Antibody Fv designs against the preprotein translocase subunit SecB

The target is SecB from a Clostridiales bacterium: MEKHAKLITYKINEIEYKFNEGIKPGEKFQITPKIECKMGRNDKTLFINLSVRINEDISSPVPFNIKVAIFSTFAVVEEADQQVYIAEAIETLYPFLRAAVASITANCNIPPYVLPIINPESATPEGNKEKLN

The starting Fv, numbered sequentially along each chain: VH: DVQLQESGPSLVKPSQTLSLTCSVTGDSVKTKGWSWIRKFPGNRLEYMGYVLIFNITNYNPSLKSRISITRDTSKNQYYLDLNSVTTEDTATYYCANFGGIYWGQGTLVTVSA VL: DIVLTQSPATLSVTPGNSVSLSCRASQSVGNFLHWYQQKSHESPRLLIKYATKLESGIPSRFRGRGRGTRFRLSINSVETEDFGMYFCQQNTFSDFTFGGGTKLEIK

A model of the two together, with the target as the first chain:
Amino acid sequence: MEKHAKLITYKINEIEYKFNEGIKPGEKFQITPKIECKMGRNDKTLFINLSVRINEDISSPVPFNIKVAIFSTFAVVEEADQQVYIAEAIETLYPFLRAAVASITANCNIPPYVLPIINPESATPEGNKEKLN
Amino acid sequence: DVQLQESGPSLVKPSQTLSLTCSVTGDSVKTKGWSWIRKFPGNRLEYMGYVLIFNITNYNPSLKSRISITRDTSKNQYYLDLNSVTTEDTATYYCANFGGIYWGQGTLVTVSA
Amino acid sequence: DIVLTQSPATLSVTPGNSVSLSCRASQSVGNFLHWYQQKSHESPRLLIKYATKLESGIPSRFRGRGRGTRFRLSINSVETEDFGMYFCQQNTFSDFTFGGGTKLEIK
Repeated sequence: MEKHAKLITYKINEIEYKFNEGIKPGEKFQITPKIECKMGRNDKTLFINLSVRINEDISSPVPFNIKVAIFSTFAVVEEADQQVYIAEAIETLYPFLRAAVASITANCNIPPYVLPIINPESATPEGNKEKLN
Repeated sequence: DVQLQESGPSLVKPSQTLSLTCSVTGDSVKTKGWSWIRKFPGNRLEYMGYVLIFNITNYNPSLKSRISITRDTSKNQYYLDLNSVTTEDTATYYCANFGGIYWGQGTLVTVSA
Repeated sequence: DIVLTQSPATLSVTPGNSVSLSCRASQSVGNFLHWYQQKSHESPRLLIKYATKLESGIPSRFRGRGRGTRFRLSINSVETEDFGMYFCQQNTFSDFTFGGGTKLEIK
């Protein structure tokens, strides 16, 4: 299986964490990660900014708000379908995003939050509505 | 054969949420990218946003505080929610695949008191 | 945000004549510039992808050229079915944008 997008460089260029002290003890909450992918391309170079925000709407309070953004560059094999190399780039970056979120939550004396497992070919129930573990 | 069809209300009152559904046949909502585009009176097109594989979204910055694009892969549908509408949101709304090859017929939504 | 400026806003032509429509980008989009046609009461139709590549089923009288910031769509020997709106669209960056359009109308 040949990759159509090969990672050149990446870095985490933004981390935000804010603890929300207004949550009452015993209050139920649901973590809703929103993942955004901004992309650009110049000739054979693909630029990807993959970010997650938890939770963006402060009117639905959770014990913490997080943003992590990864900026990256990829070499793209010419003539590849745009959706194919975008999917490959996201698959390459997503584990780093997951690790960053887990690390942030672990260092803040709260149970580590692990982003949902994603699989481009899967029909499993582990999609966009996974429960917090 | 890929087909897309928009559905939803044709009239929405100011300050309400505009909610539209795109039903897709002949291709998978789960594994592909899908878009919402609107055409204003006066023939101006605006790319509103898209949802990709892994339920990853990107929104037009001018709409980012008000727009949500979501999917239901079991129904092979994806959705547009646009909050706090005003009369300036009156437009024909199109769903389309990410590559812009397949389009719905469009649905006119009027925002009026 | 990449602004696409199309000119002219309106182009009147007698069928059989040839025309050229312009699209200028505020910054380089490489070849990630596409052309759409929209006739009255129809959905947009992709004509040209990646600046120069004719989409399947589109007549060969349509030609695209350009790279970077300057692009043109040419229609050789305009037919009556060609009248309508023409839009350029860029997808070099995630915040995809359309040009303001050129209306092609009968003279």

All structures here are predicted, and every statement about binding is computed from their interfaces rather than measured.

Due to light-chain Ser94→Glu/Asp95→Leu, the predicted interaction is severely undermined. In the parent, which is the starting Fv, Ser94 of CDR-L3 lies against target Lys38 and hydrogen bonds to the backbone of target Met39, while Asp95 forms a salt bridge with the same lysine. The mutant cannot be placed reliably on the target. Losing both a small polar side chain and a charge partner is a plausible cause, though their shares are unknown. The parent stays.

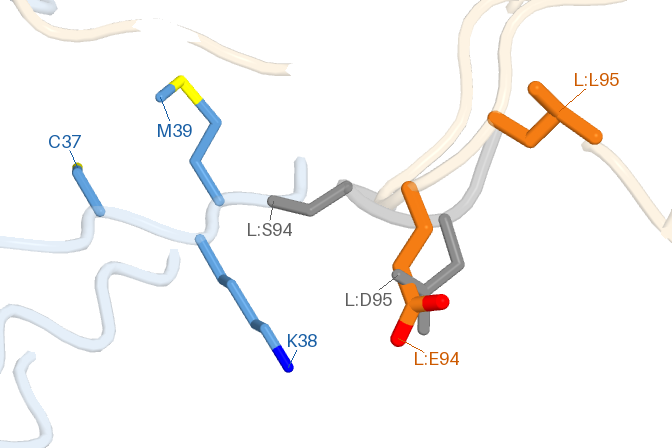
Light-chain Ser94→Glu/Asp95→Leu beside target Cys37, Lys38 and Met39, with old side chains gray, new ones orange and target residues blue. Only one of the repeated predictions is pictured each time, with dashes for its possible hydrogen bonds; the description keeps to bonds found in a majority of the models.

Heavy-chain Tyr59→Arg/light-chain Tyr50→Arg, applied to this binder, yields a predicted binder equivalent to the parent. Neither tyrosine holds a steady contact. Arg59 in CDR-H2 forms salt bridges with target Glu36 and Glu56 but sits near target Lys34. Arg50 in CDR-L2 pairs with target Glu78 but approaches target Arg41. The pose shifts, and attraction and repulsion may cancel on this surface of mixed charge. Neither swap is kept.

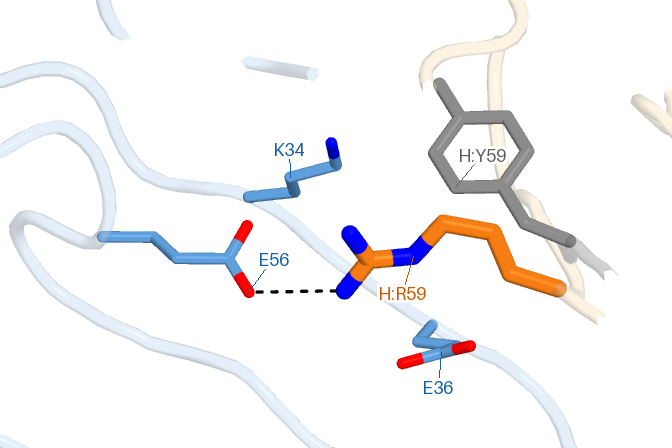
Heavy-chain Tyr59→Arg with target Lys34, Glu36 and Glu56.

The heavy-chain Lys30→Arg mutant's engagement with the target likely remains steady in the model. This CDR-H1 position goes from having no steady partner to resting on target Pro120 and Glu121. Elsewhere, the salt bridge from light-chain Arg67 to target Asp43 disappears, which may offset the gain. Lys30 stays.

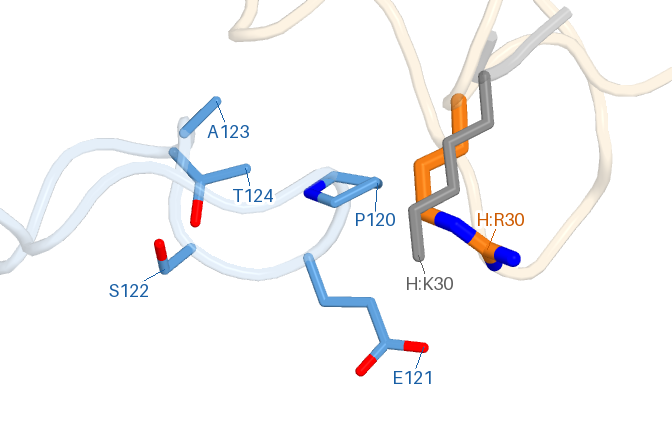
Heavy-chain Lys30→Arg beside target Pro120 through Thr124.

In the heavy-chain Thr31→Ala/Gly33→Asp/Leu52→Met mutant, predicted recognition of the target is about equal to the parent's. CDR-H1 position 31 has no steady contact either way, and Asp33 gives up the backbone hydrogen bond that glycine makes to target Gln83. In CDR-H2, the longer, flexible Met52 settles on target Gln83 and Ile86, where leucine only grazes Ile86. This looks like an even trade, and the parent is unchanged.

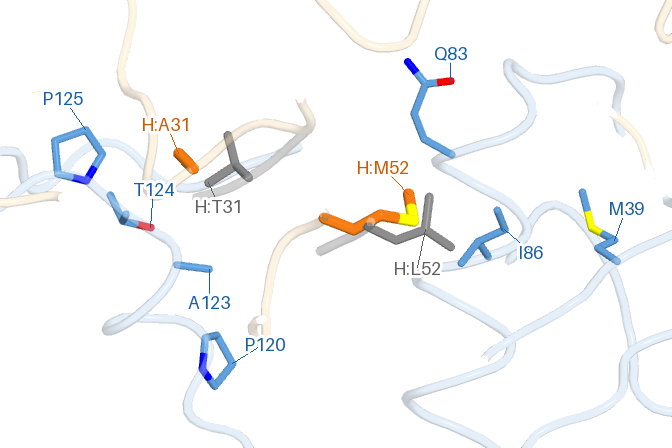
Heavy-chain Leu52→Met and Thr31→Ala, with target residues including Gln83, Ile86 and Pro120.

For heavy-chain Ile56→Val, the direction of predicted binding is upward. Ile56 in CDR-H2 sits on a hydrophobic patch formed by target Ile35, Cys37 and Ile90. Valine keeps all three and adds target Glu36 and Leu50, while heavy-chain Lys30 and Lys32 also gain contacts. Being one carbon smaller probably lets the loop seat more closely against the target's strand. This mutant becomes the parent.

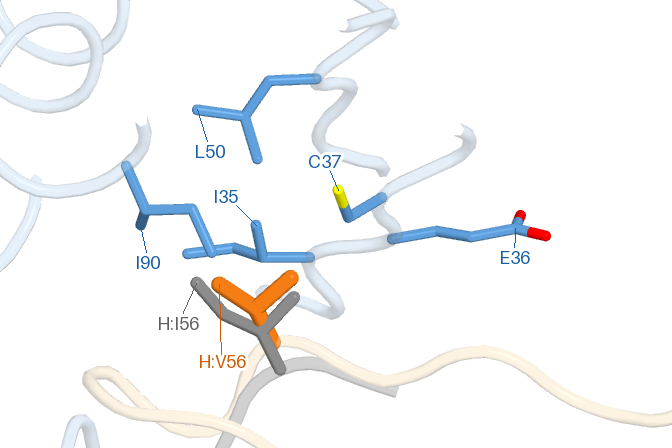
Heavy-chain Ile56→Val among target Ile35, Glu36, Cys37, Leu50 and Ile90.

Due to light-chain Ser94→Thr, the modelled interaction is undermined. Serine fits against target Lys38 and Met39 and bonds to the Met39 backbone through both its own backbone and its hydroxyl. Threonine only brushes Met39. The light-chain Asp95 salt bridge to target Lys38 and the light-chain Thr92 backbone bond to target Arg41 are also lost. The added methyl group seems enough to push CDR-L3 out of register, and serine is retained.

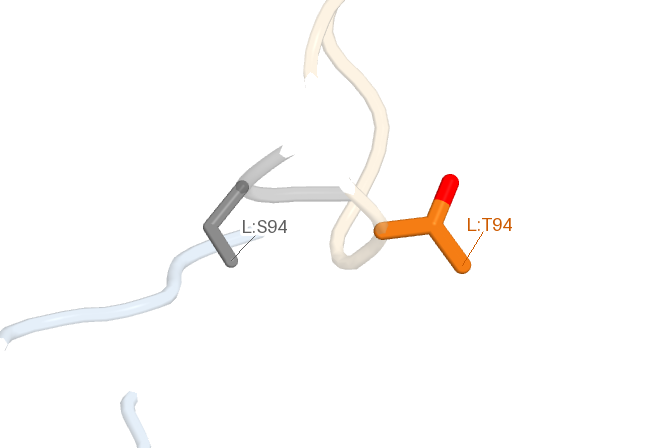
Light-chain Ser94→Thr, with the parent laid onto the mutant's pose and no target residue near enough to draw.

Heavy-chain Asn55→Leu/light-chain Ser94→Tyr yields a much looser binder in the prediction. Leu55 in CDR-H2 reaches target Ile118, Thr124 and Pro125, where asparagine only skims target Ile35. Tyr94 keeps the backbone pairing with target Met39 but loses serine's side-chain bond. The backbone bond from heavy-chain Thr57 to target Cys37 and the salt bridge from heavy-chain Lys64 to target Glu36 also go. Either swap could be responsible, although the threonine result casts suspicion on bulk at position 94. Both are dropped.

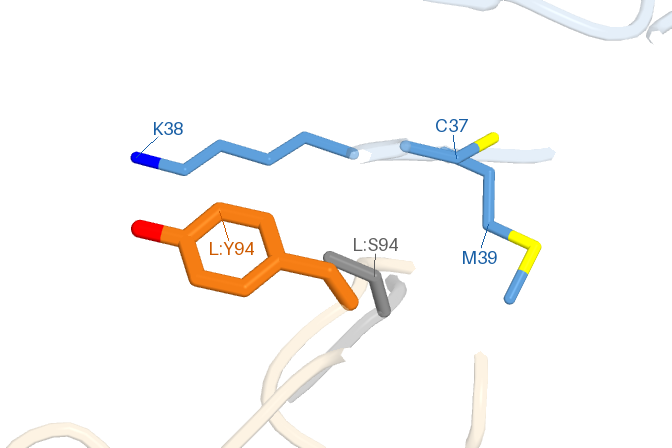
Light-chain Ser94→Tyr beside target Cys37, Lys38 and Met39.

The heavy-chain Asn58→Gln mutant's engagement with the target likely fades, according to the model. In this parent, Asn58 of CDR-H2 hydrogen bonds to the backbone of target Cys37. Glutamine carries the same amide one carbon farther out and lies against target Lys38 instead. Heavy-chain Thr57 loses its backbone bond to Cys37, and heavy-chain Val56 leaves target Leu50. The longer side chain probably holds the loop off the strand. Asn58 stays.

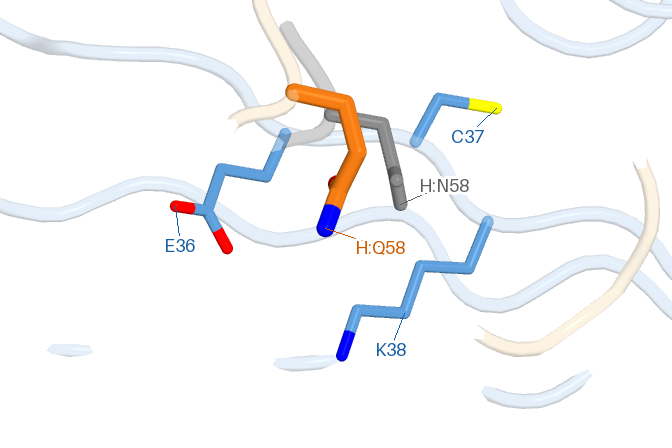
Heavy-chain Asn58→Gln beside target Glu36, Cys37 and Lys38.

In the heavy-chain Tyr50→Ile/Asn58→Tyr/light-chain Asn91→Gly mutant, predicted recognition is poorer than in the parent. Ile50 loses tyrosine's light touch on target Cys37 and Met39, and Tyr58 only grazes the strand to which asparagine bonds. Gly91 in CDR-L3 still bonds to target Gln82, now through its backbone. No single swap can be blamed, but a larger residue at heavy-chain 58 again accompanies a decline. The parent stays.

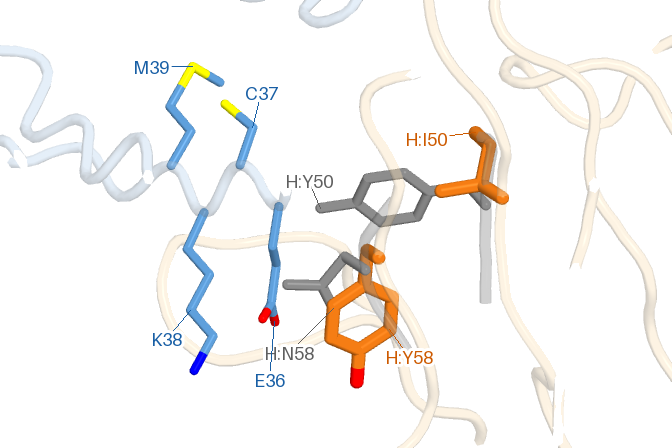
Heavy-chain Asn58→Tyr and Tyr50→Ile beside target Glu36 through Met39.

With heavy-chain Gly99→Asn/light-chain Thr92→Ala, predicted binding moves upward. Gly99 in CDR-H3 barely reaches target Gln83, whereas the asparagine amide hydrogen bonds to target Asp81. Ala92 preserves the backbone pairing with target Arg41, which needs no threonine side chain. Heavy-chain Tyr50 gains a bond to the target Cys37 backbone and heavy-chain Leu52 settles on target Ile86, while CDR-H1 loses some contacts. The Asp81 bond is a plausible contributor, but neither swap is tested alone. Both pass into the new parent.

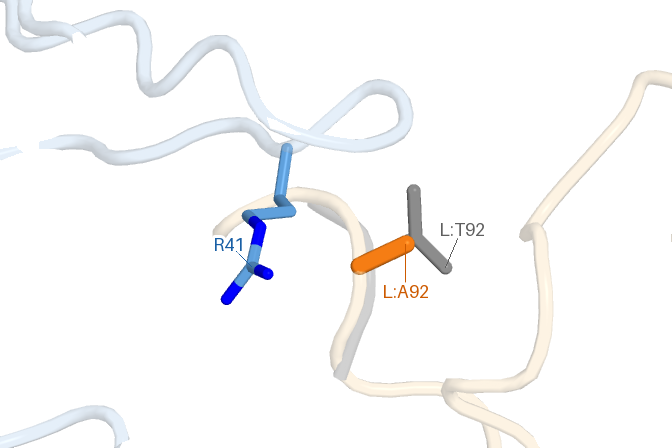
Light-chain Thr92→Ala beside target Arg41.

Due to heavy-chain Phe54→Trp/light-chain Phe93→Leu, the predicted interaction is essentially undisturbed. Phe54 in CDR-H2 lies between target helix residues Ile90 and Glu91 and the target loop from Ile118 to Pro120. Tryptophan occupies the same site, exchanging Asn119 and Pro120 for target Ala87 and Ser122. Leu93 in CDR-L3 only skims target Gly40, on which phenylalanine rests. The site at 54 appears to accept either aromatic ring. Neither swap is kept.

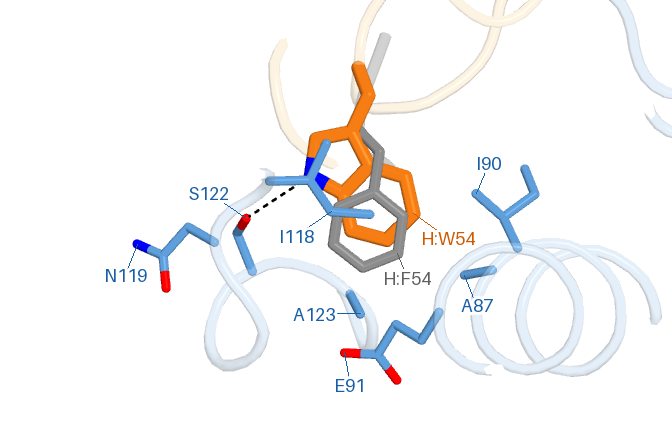
Heavy-chain Phe54→Trp among target residues including Ala87, Ile90, Glu91 and Ile118.

Heavy-chain Thr31→Trp/Lys32→Phe/Phe54→Ser yields a far looser predicted binder. The parent's Thr31 and Lys32 make little contact, whereas Phe54 covers target Ile90, Ile118 and their neighbors. The mutant has no dependable pose, so its contacts cannot be read. Serine would leave that hydrophobic site largely empty, though the two bulky additions to CDR-H1 could also be responsible. The parent stays.

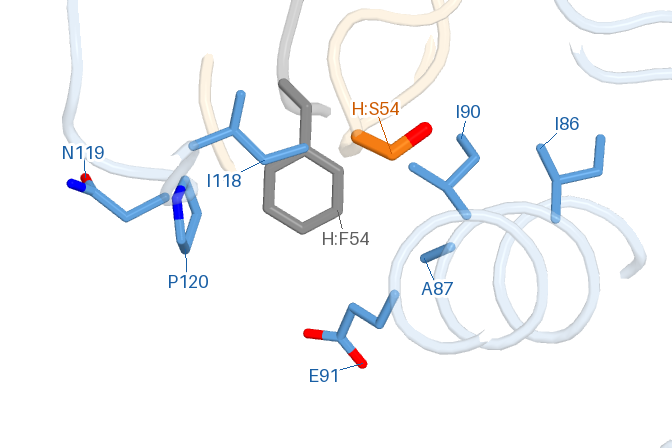
Heavy-chain Phe54→Ser, with the mutant laid onto the parent's pose near target Ile90, Glu91, Ile118 and Pro120.

The heavy-chain Lys30→Arg/Phe54→Trp mutant's modelled engagement likely remains steady. Arg30 finds no lasting partner, and the lysine it replaces only brushes target Glu121. Trp54 again fills the phenylalanine's site, this time touching target Ala123 and hydrogen bonding to the backbone of target Asn119. The added bond brings no evident net benefit, and both swaps are set aside.

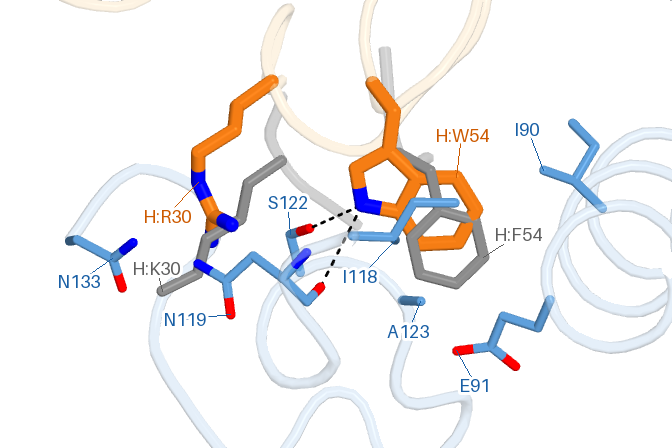
Heavy-chain Phe54→Trp and Lys30→Arg, with target residues including Ile90, Ile118, Asn119 and Ala123.

In the heavy-chain Thr57→Lys/light-chain Phe93→Leu mutant, predicted recognition roughly equals the parent's. Thr57 in CDR-H2 pairs its backbone with target Ile35 and Cys37, while lysine only grazes target Ile35 and Glu36. Leu93 again has little hold on target Gly40. Heavy-chain Phe98 gains contact with target Gln82, but the contacts do not fully explain why the losses cost so little. The parent is retained.

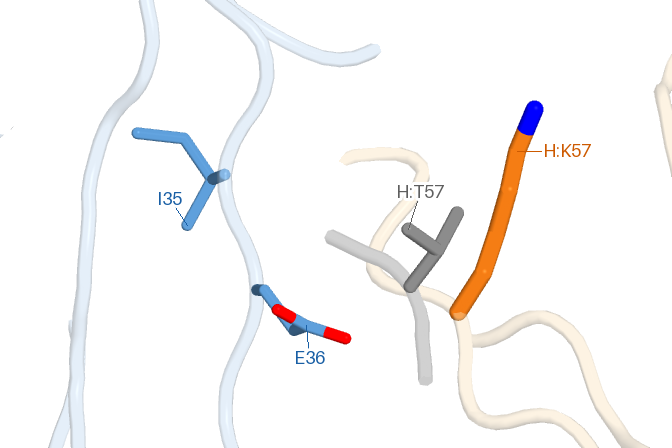
Heavy-chain Thr57→Lys beside target Ile35 and Glu36.

For heavy-chain Phe54→Trp/Thr57→Phe/Asn58→Gly, the predicted direction is upward. Trp54 repeats its packing and its bond to the target Asn119 backbone. Phe57 keeps threonine's backbone pairing with target Ile35 and Cys37 and adds packing along target Lys34, Ile35 and Glu36. Gly58 gives up the bond that asparagine makes to target Lys38 in this parent, but the backbone of heavy-chain Tyr59 now bonds there, perhaps because glycine leaves room. Since the earlier Trp54 mutants show no gain, positions 57 and 58, or the combination, are the likelier source. All three swaps are kept.

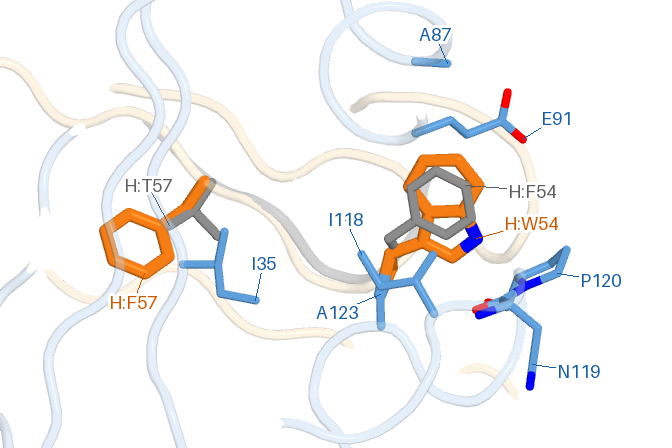
Heavy-chain Phe54→Trp and Thr57→Phe, with target residues including Ile35, Ala87, Glu91, Ile118 and Asn119.

This last mutant is the best design overall, with a confidently modelled interface and predicted binding far better than that of the starting Fv. It carries heavy-chain Phe54→Trp/Ile56→Val/Thr57→Phe/Asn58→Gly/Gly99→Asn and light-chain Thr92→Ala.

Its sequence is: VH: DVQLQESGPSLVKPSQTLSLTCSVTGDSVKTKGWSWIRKFPGNRLEYMGYVLIWNVFGYNPSLKSRISITRDTSKNQYYLDLNSVTTEDTATYYCANFNGIYWGQGTLVTVSA VL: DIVLTQSPATLSVTPGNSVSLSCRASQSVGNFLHWYQQKSHESPRLLIKYATKLESGIPSRFRGRGRGTRFRLSINSVETEDFGMYFCQQNAFSDFTFGGGTKLEIK

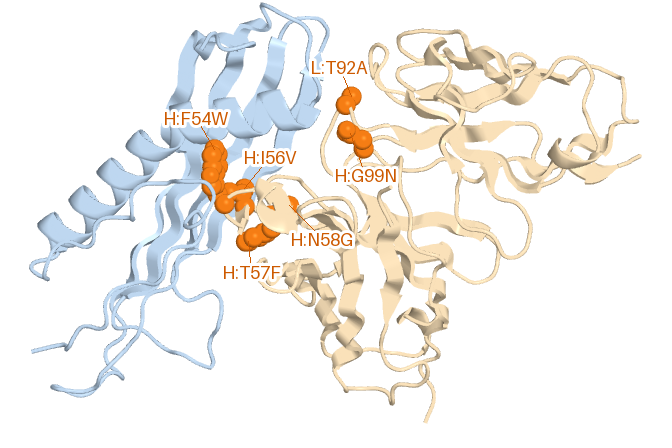
The final complex, with the target pale blue, the binder pale orange and side chains that differ from the start shown as orange spheres.

The predictions favor a binder that follows the target's backbone from Ile35 to Arg41, with CDR-H2 along one end and CDR-L3 along the other. In the heavy chain, they favor a large aromatic at 54 against target Ile90 and Ile118, and a compact valine at 56 on target Ile35, Cys37 and Ile90. Phenylalanine at 57 paired with glycine at 58 suits the strand, and asparagine at 99 offers a hydrogen bond to target Asp81. In the light chain, they favor serine at 94 against target Met39 and aspartate at 95 opposite target Lys38, while alanine suffices at 92.

The predictions argue against enlarging light-chain 94 or heavy-chain 58, and probably against removing the ring at heavy-chain 54. Arginines added near mixed charge or at the rim bring no predicted gain, even when they make new contacts.